Side-chain replacements in a nanobody against a MazF family protein

The target was a protein from Gammaproteobacteria annotated as a MazF family transcriptional regulator, and the sequence used may be one domain of it.

Target sequence: MGALTTGQVVVLPFPFSDLTQNKSRPALLLANAERGDWVACQITSRAYTDIRAIEINNDNFIDGSLHCVSYARVGKLFTAHESLFSGIVGKLGEEKLNEIKSAVISLLQNTNDTSL

The binder was a 118-residue nanobody (VHH). Residues were numbered sequentially along each chain, not by an antibody scheme.

Starting sequence: EVQLQESGGGLVQAGGSLRLSCAASGSTRYVFRWGWYRQAPGKQREVVAVITRGGRTAYVDSVKGRFTISRDNAKNTVYLQMNSLKPEDTAVYYCNVDIVGADDKEEWGKGTLVTVSS

A model of the two together, with the target as the first chain:
Amino acid sequence: MGALTTGQVVVLPFPFSDLTQNKSRPALLLANAERGDWVACQITSRAYTDIRAIEINNDNFIDGSLHCVSYARVGKLFTAHESLFSGIVGKLGEEKLNEIKSAVISLLQNTNDTSL
Amino acid sequence: EVQLQESGGGLVQAGGSLRLSCAASGSTRYVFRWGWYRQAPGKQREVVAVITRGGRTAYVDSVKGRFTISRDNAKNTVYLQMNSLKPEDTAVYYCNVDIVGADDKEEWGKGTLVTVSS
Repeated sequence: MGALTTGQVVVLPFPFSDLTQNKSRPALLLANAERGDWVACQITSRAYTDIRAIEINNDNFIDGSLHCVSYARVGKLFTAHESLFSGIVGKLGEEKLNEIKSAVISLLQNTNDTSL
Repeated sequence: EVQLQESGGGLVQAGGSLRLSCAASGSTRYVFRWGWYRQAPGKQREVVAVITRGGRTAYVDSVKGRFTISRDNAKNTVYLQMNSLKPEDTAVYYCNVDIVGADDKEEWGKGTLVTVSS
């Protein structure tokens, strides 16, 4: 695996269990968490009912692509060690990456835990 | 679209060896995980071994130490080296891949029969 950077879309097993019991899923690298760990968010092929999902299409990539139009699930954040990564699918351009990062920041800054 | 074709199956005596091949045609751009599975008559299909594009491997306990999965990038081919074969290894062996970016999408080969006689 070459050097990793934010904005890359990596592939890793989900859930983080035995390779024999999981599926390969893409994830967007958002931040270097040191010692080989990365903060990432899940990418899916469907937004479902997630109002926070941000569409990623092939025009958003500066390198590589995904098989179909996909969605960054900004509420599905996780940390994963780079040893789990099976490879790199591509890298998003700065405009889309910043859009996704801003949505994550807004999520973290929003402390409204009531039904309002 | 990825299409998978297995080969190398056959009849072998217990203790013998076989090497299965799975050749992929079409684009493997979105394939990052290959697997070998097997299904014995009257049983559910089970995972045997997996390999990632980065070279990480995993095996079901019953074959650890006897089977080795490997990949040849230049030939778009995945292999299963099966040593110390036992009659309980008798099954149809299938090659499988996941397609990244298309949830729940996968491709299967047609299978190759391995028969291990006692």

The site comprised the target's strand residue V11, the stretch from L19 to P26, and the segments around S45, H67 and S86. All three nanobody CDRs reached it. Every structure and every effect on binding described here was computed, and none was measured. Each candidate carried one or two replacements in the binder and was compared with the parent sequence, the best design up to that point.

Candidate 1. R33Y replaced a CDR1 arginine that hydrogen-bonded to the backbone of target L19. Modeling suggested that the binder lost much of its affinity, and the parent sequence was kept. No reliable placement emerged for the complex. A rigid tyrosine ring probably could not follow the path by which the long, flexible arginine reached the target backbone.

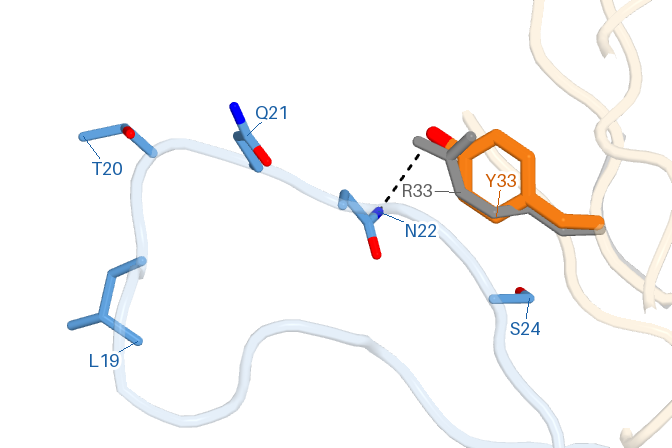
R33Y beside target L19, T20, Q21, N22 and S24, with the old side chain in gray, the new one in orange and target residues in blue. Only one of the repeated predictions is pictured each time, with dashes for its possible hydrogen bonds; the discussion ignores those that don't recur across predictions.

Candidate 2. R53K altered a CDR2 residue that only grazed target S86. With this replacement, predicted affinity held steady, and the parent sequence stayed. Lysine made the same marginal contact, while binder R56 lost its packing against target L19. The exchange preserved the positive charge at a position that appeared to contribute little.

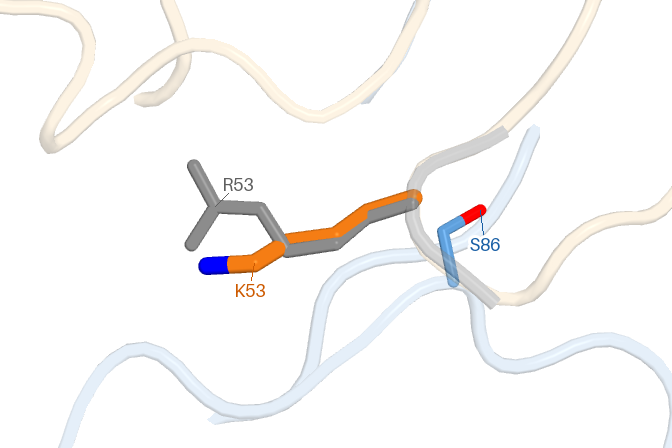
R53K next to target S86.

Candidate 3. R53K+A102N combined the same lysine with a replacement in CDR3, where A102 had lightly brushed target S45 and H67. Applied to the parent sequence, the pair was predicted to favor binding, and both replacements were carried forward. N102 packed against target H67 and C68. Binder Y30 gained contact with target V89 and binder R33 gained hydrogen bonds to target N22, although binder D104 lost a salt bridge to target R25. Since R53K alone had been neutral, the gain probably came from asparagine filling space that alanine had left open.

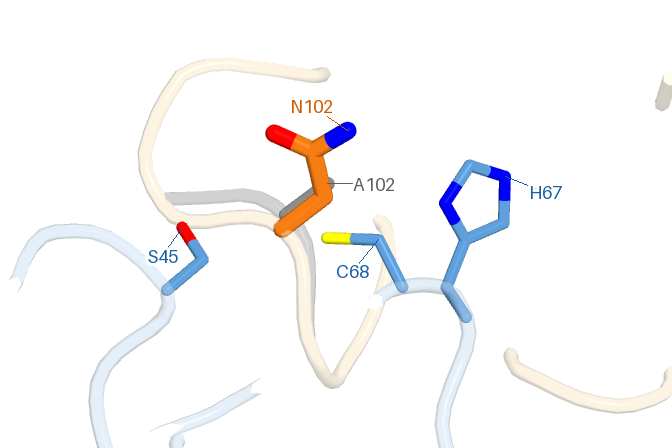
A102N with target S45, H67 and C68.

Candidate 4. A58N changed a CDR2 alanine that rested against target L19. With asparagine there, the binder's affinity was expected to rise, and this became the parent sequence. N58 still lay against L19, but the surroundings rearranged. Binder R33 moved its backbone hydrogen bond from target L19 to T20, binder R56 bonded to the backbone of target S83, and binder T52 packed on target S86. Binder V50 lost contact with L19, and binder G54 lost its backbone bond to S86. This mixture of gains and losses did not clearly explain the improvement.

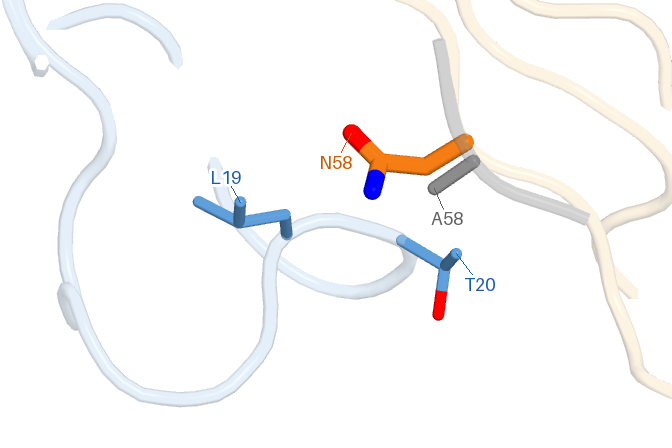
A58N near target L19 and T20.

Candidate 5. N102S shortened the CDR3 asparagine, which by now hydrogen-bonded to target H67 as well as packing on H67 and C68. The model indicated a loss of affinity, so N102 stayed. Serine barely reached target S45 and H67, much like the original alanine. A polar group was apparently of little use without the length to deliver it.

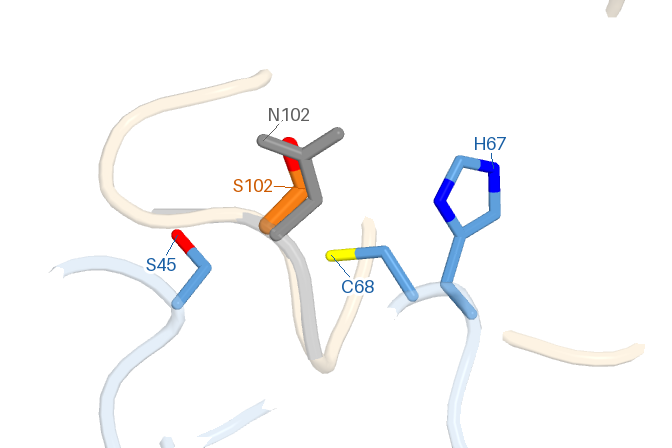
N102S beside target S45, H67 and C68.

Candidate 6. R33S removed the arginine that hydrogen-bonded to target N22 and to the backbone of T20 and N22. Predicted affinity fell sharply, and the replacement was dropped. Serine bonded to target N22 and S24, and binder Y37, V47 and V50 found new packing on the same target loop. However, binder Y30, F32 and D103 lost contacts with target L66, I88 and T44, respectively. The short side chain may have let the binder settle closer to this loop at a cost to the rest of the interface.

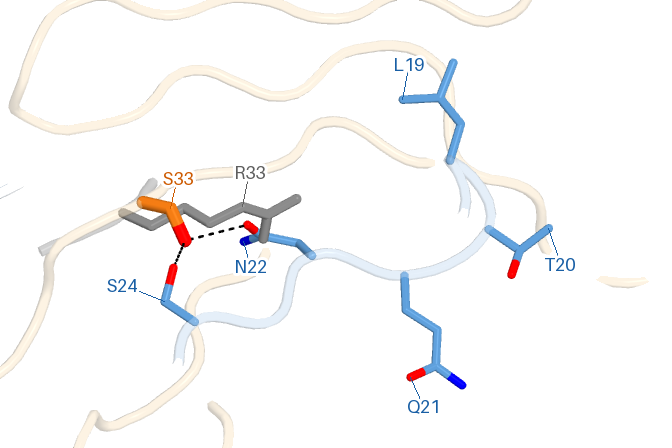
R33S against target L19, T20, Q21, N22 and S24.

Candidate 7. Y30S replaced a CDR1 tyrosine that packed on target S65, L66, H67 and V89 and hydrogen-bonded to S65 and the L66 backbone. The replacement was predicted to disfavor binding strongly and was not kept. The model could not place the binder with confidence. Serine retained a hydroxyl, but presumably lacked both the ring's packing surface and its reach.

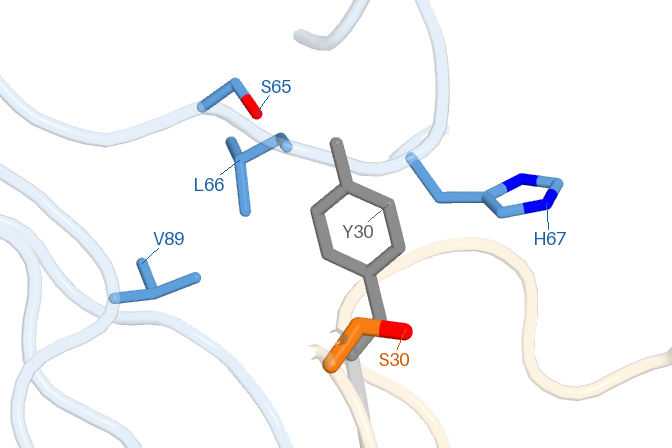
Y30S laid onto the earlier design's pose, with target S65, L66, H67 and V89.

Candidate 8. F32I changed the CDR1 phenylalanine that lay on a largely nonpolar patch formed by target V11, S86, G87, I88 and V89. A binder carrying it was expected to have far lower affinity, and F32 was retained. No dependable pose was found. Hydrophobicity alone seemed insufficient, perhaps because a shorter, branched side chain could not cover the patch as a flat ring did.

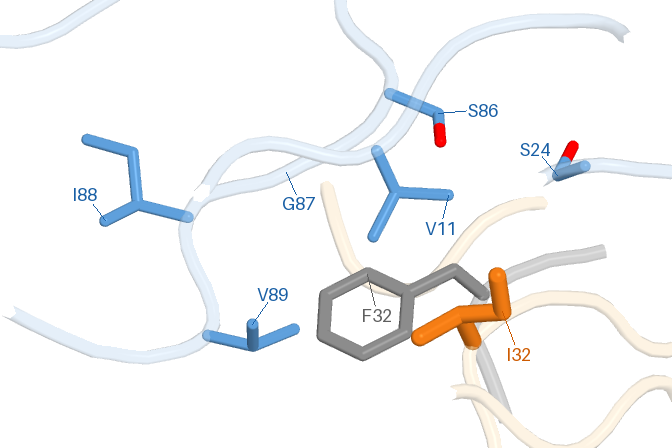
F32I among target V11, S24, S86, G87, I88 and V89.

Candidate 9. R56S truncated a CDR2 arginine that hydrogen-bonded to the backbone of target S83 and L84 and packed on L84. Modeling suggested that the binder retained its affinity, leaving the parent sequence unchanged. Serine made no consistent contact with the target. The arginine's bonds may have gained little over the bonds to water that they displaced.

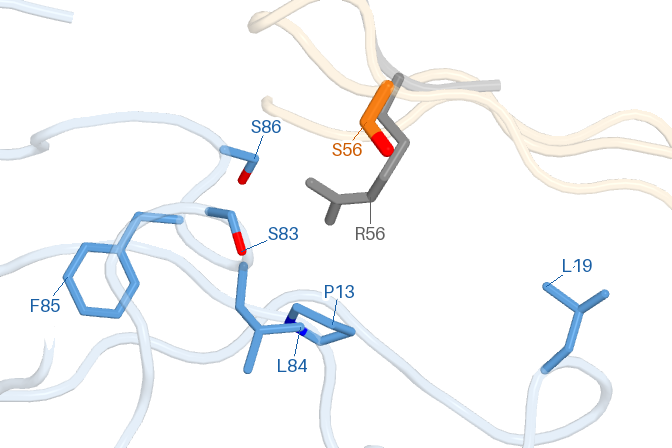
R56S near target P13, L19, S83, L84, F85 and S86.

Candidate 10. R29E+D104P replaced a CDR1 arginine hydrogen-bonded to target S65 and a CDR3 aspartate that now formed a salt bridge with target R46. Computed affinity dropped steeply, and neither replacement was kept. The complex had no trustworthy pose. One replacement reversed a charge, while the other removed a charge and constrained the backbone, so either or both could have been responsible.

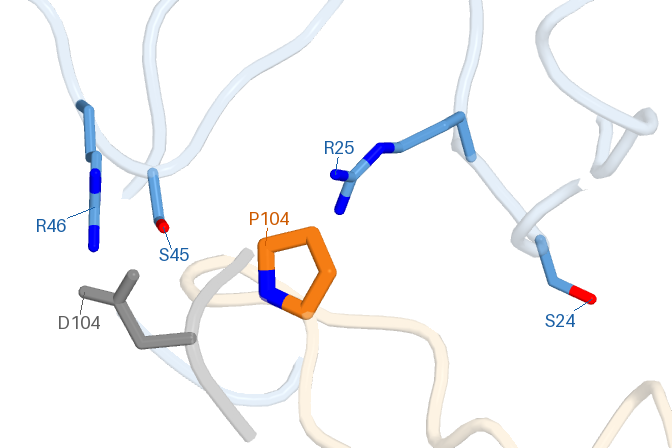
D104P laid onto the earlier design's pose, with target S24, R25, S45 and R46.

Candidate 11. R33H put histidine in place of the arginine bonded to target T20 and N22. It was predicted to weigh heavily against binding and was discarded. The binder's position was left uncertain. Histidine is shorter than arginine and mostly uncharged at neutral pH. Together with the tyrosine and serine results, this suggested a need for arginine's reach and multiple hydrogen-bond donors, and possibly its charge.

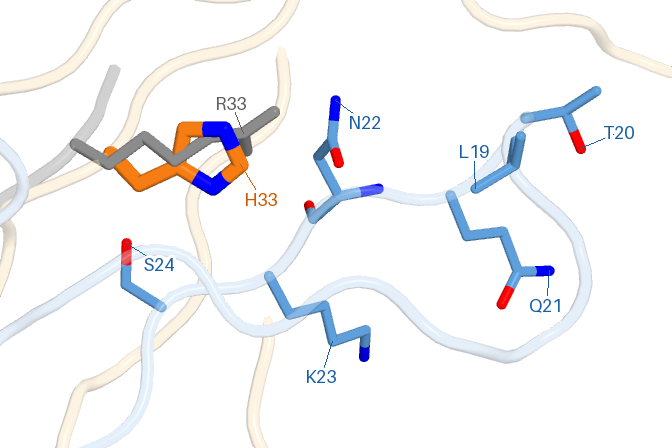
R33H beside target L19, T20, Q21, N22, K23 and S24.

Candidate 12. R56N+N58D changed two CDR2 residues, the first bonded to the backbone of target S83 and L84 and the second packed on target L19. With both in place, affinity was expected to stay about level, and the parent sequence stood. N56 only skimmed target L19 and S83. D58 packed on target L19 and T20 but came close to the like charge of target D18. Binder R33 shifted its bond from T20 back to L19, binder V50 regained L19, and binder D103 packed on target R46. The added contacts may have offset the losses and any repulsion.

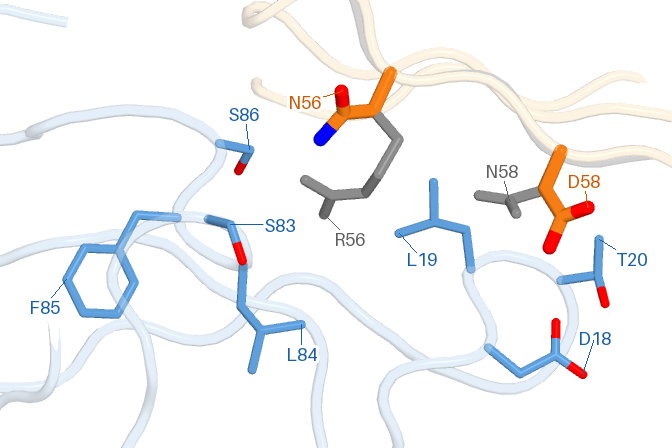
R56N+N58D with target D18, L19, T20, S83, L84, F85 and S86.

Candidate 13. R56D reversed the charge of the arginine bonded to the backbone of target S83 and L84. The model suggested that affinity was preserved, and the parent sequence was again kept. Aspartate made only a glancing contact with S83. Binder D103 gained packing on target R46, and binder R33 lost its bond to target T20. Tolerance of serine, asparagine and aspartate implied that position 56 contributed little.

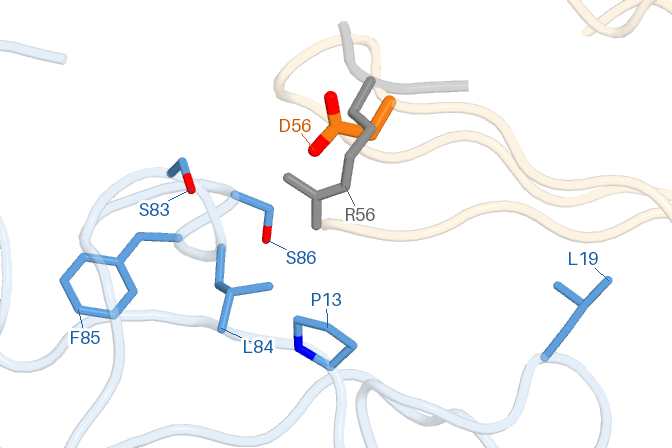
R56D near target P13, L19, S83, L84, F85 and S86.

Candidate 14. N102L exchanged the asparagine that engaged target H67 and C68 for a nonpolar residue of similar size. Predicted affinity fell, and asparagine was retained. Leucine packed on H67 but had neither the hydrogen bond nor the C68 contact. Binder I99 also lost its packing on H67, although binder D104 regained the salt bridge to target R25. Given the alanine and serine results, this position seemed to reward size and polarity together.

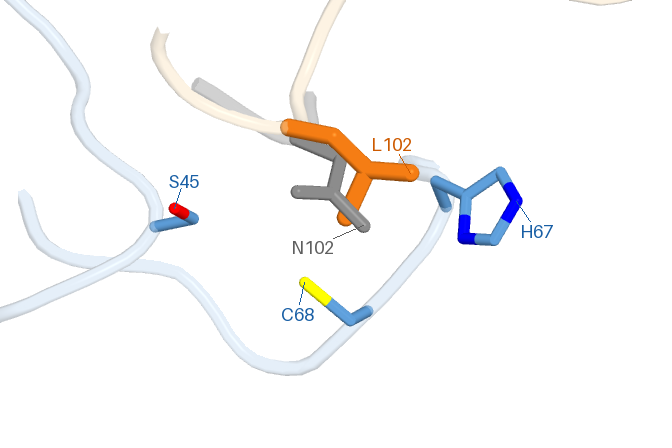
N102L with target S45, H67 and C68.

Candidate 15. D104N neutralized the CDR3 aspartate paired with target R46 while keeping its shape. The replacement was computed to disfavor binding severely and was set aside. N104 made only slight contact with target R25. Binder N102 lost its packing on target H67 and C68, and binder R33 lost its bond to target T20. A negative charge near the two target arginines probably helped hold CDR3 in position.

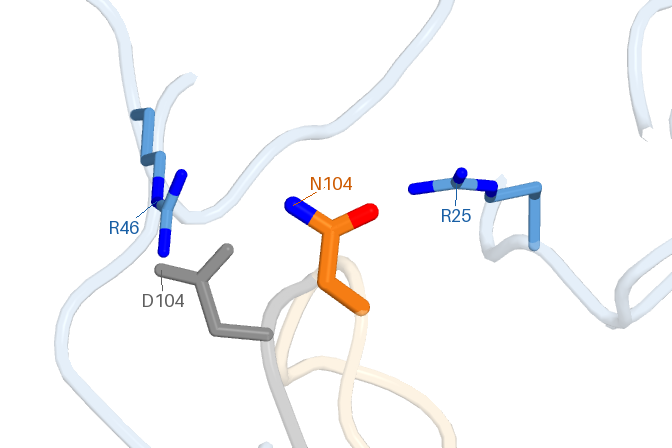
D104N beside target R25 and R46.

Candidate 16. Y30L+F32L replaced both CDR1 aromatics, Y30 lying on target S65 to H67 and V89, and F32 on target V11 and S86 to V89. The binder was expected to lose much of its affinity, and the pair was dropped. No convincing pose resulted. The two effects could not be separated, but the outcome agreed with the earlier single replacements in suggesting that this surface suited aromatic rings.

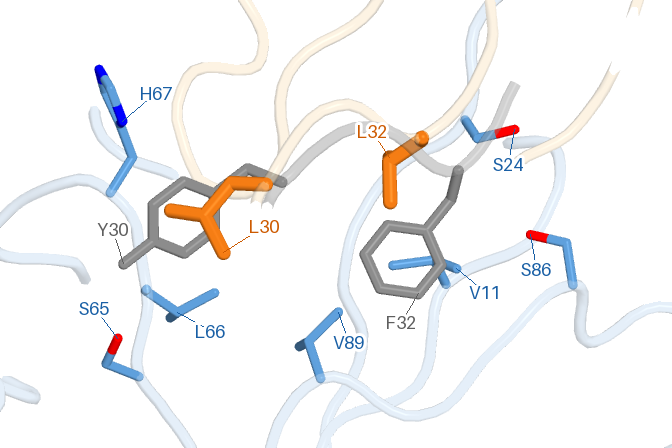
Y30L+F32L among target V11, S24, S65, L66, H67, S86 and V89.

Candidate 17. D103L replaced a CDR3 aspartate that packed on target R25, T44 and S45 and hydrogen-bonded to T44 and S45. Modeling pointed to a large loss of affinity, so D103 stayed. The binder could not be positioned reliably. Leucine's side chain cannot form hydrogen bonds, and it probably fitted poorly among these polar and positively charged groups.

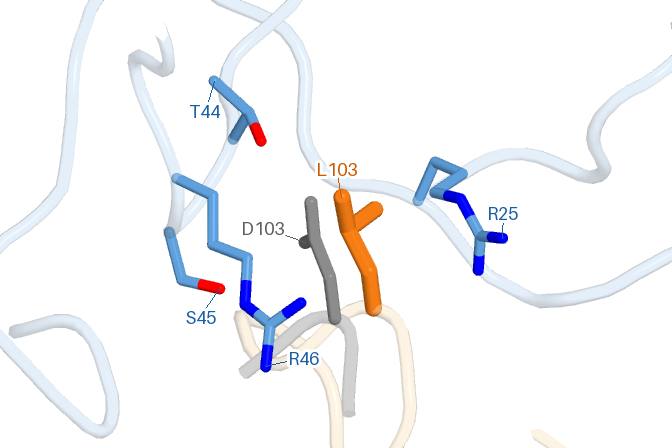
D103L with target R25, T44, S45 and R46.

Candidate 18. T52W enlarged a CDR2 threonine that packed only on target S86. Predicted affinity rose, and the candidate became the parent sequence. W52 kept that contact and extended to target L12, P13 and S24. Binder R33 gained packing on target K23, binder R56 a hydrogen bond to S86, and binder D98 a salt bridge to target R25, while binder F32 lost contact with target I88. The broad indole ring likely covered a partly nonpolar surface beyond the reach of threonine.

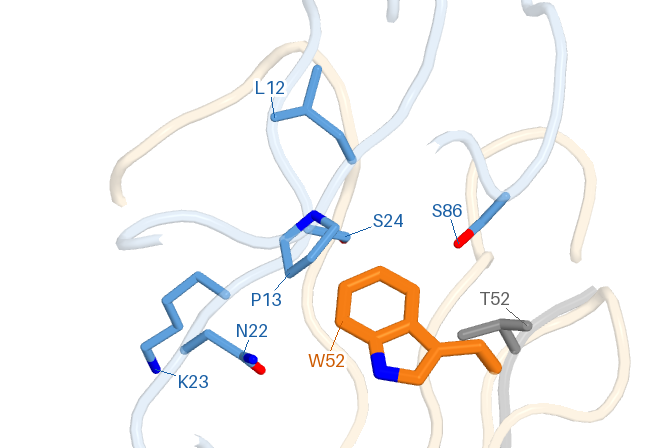
T52W against target L12, P13, N22, K23, S24 and S86.

Candidate 19. I99E+G101A changed two CDR3 residues: I99 packed on target H67, and G101 lay in light contact with target P26, S45, L66, H67, C68 and S70. The pair was predicted to disfavor binding strongly and was not adopted. E99 only grazed target S24, and A101 barely met S45 and C68. Binder V100 gained packing on target R25, but binder D98 lost its S24 packing and R25 salt bridge, and binder N102 lost its bond to H67. A charge in place of nonpolar packing, a methyl group in a tight turn, or both may have displaced the loop.

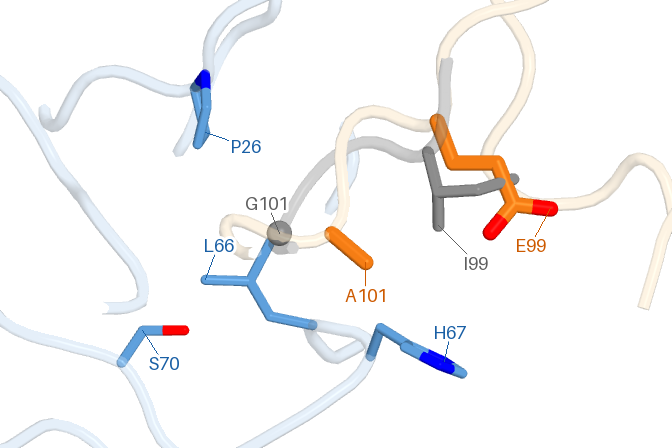
I99E+G101A near target P26, L66, H67 and S70.

The best design overall was candidate 18, carrying T52W+R53K+A58N+A102N. It was predicted to bind far better than the starting design, and its interface was modeled with confidence.

Final sequence: EVQLQESGGGLVQAGGSLRLSCAASGSTRYVFRWGWYRQAPGKQREVVAVIWKGGRTNYVDSVKGRFTISRDNAKNTVYLQMNSLKPEDTAVYYCNVDIVGNDDKEEWGKGTLVTVSS

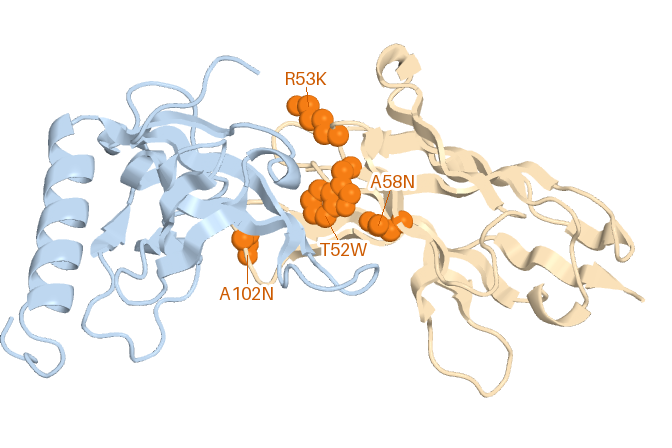
The whole final complex, with the target in pale blue, the binder in pale orange and side chains that differ from the start as orange spheres.

Taken together, the predictions favored aromatic side chains at three binder positions: Y30 against target S65 to H67, F32 over target V11, G87 and V89, and W52 across target L12, P13, S24 and S86. They favored arginine at binder position 33, reaching the backbone of the target loop around T20 and N22. In CDR3, they favored asparagine at 102 beside target H67 and C68, aspartate at 103 for hydrogen bonds to target T44 and S45, and a negative charge at 104 near target R25 and R46. Asparagine was preferred to alanine at binder position 58 for unclear reasons, while position 53 accepted lysine and position 56 tolerated varied polar residues.

The predictions argued against smaller, nonaromatic residues at binder positions 30 and 32, tyrosine, serine or histidine at 33, serine or leucine at 102, and loss of either aspartate at 103 or 104. Binder R29, I99 and G101 were changed only within pairs that fared poorly, so keeping them was the cautious choice, although their individual contributions remained unresolved.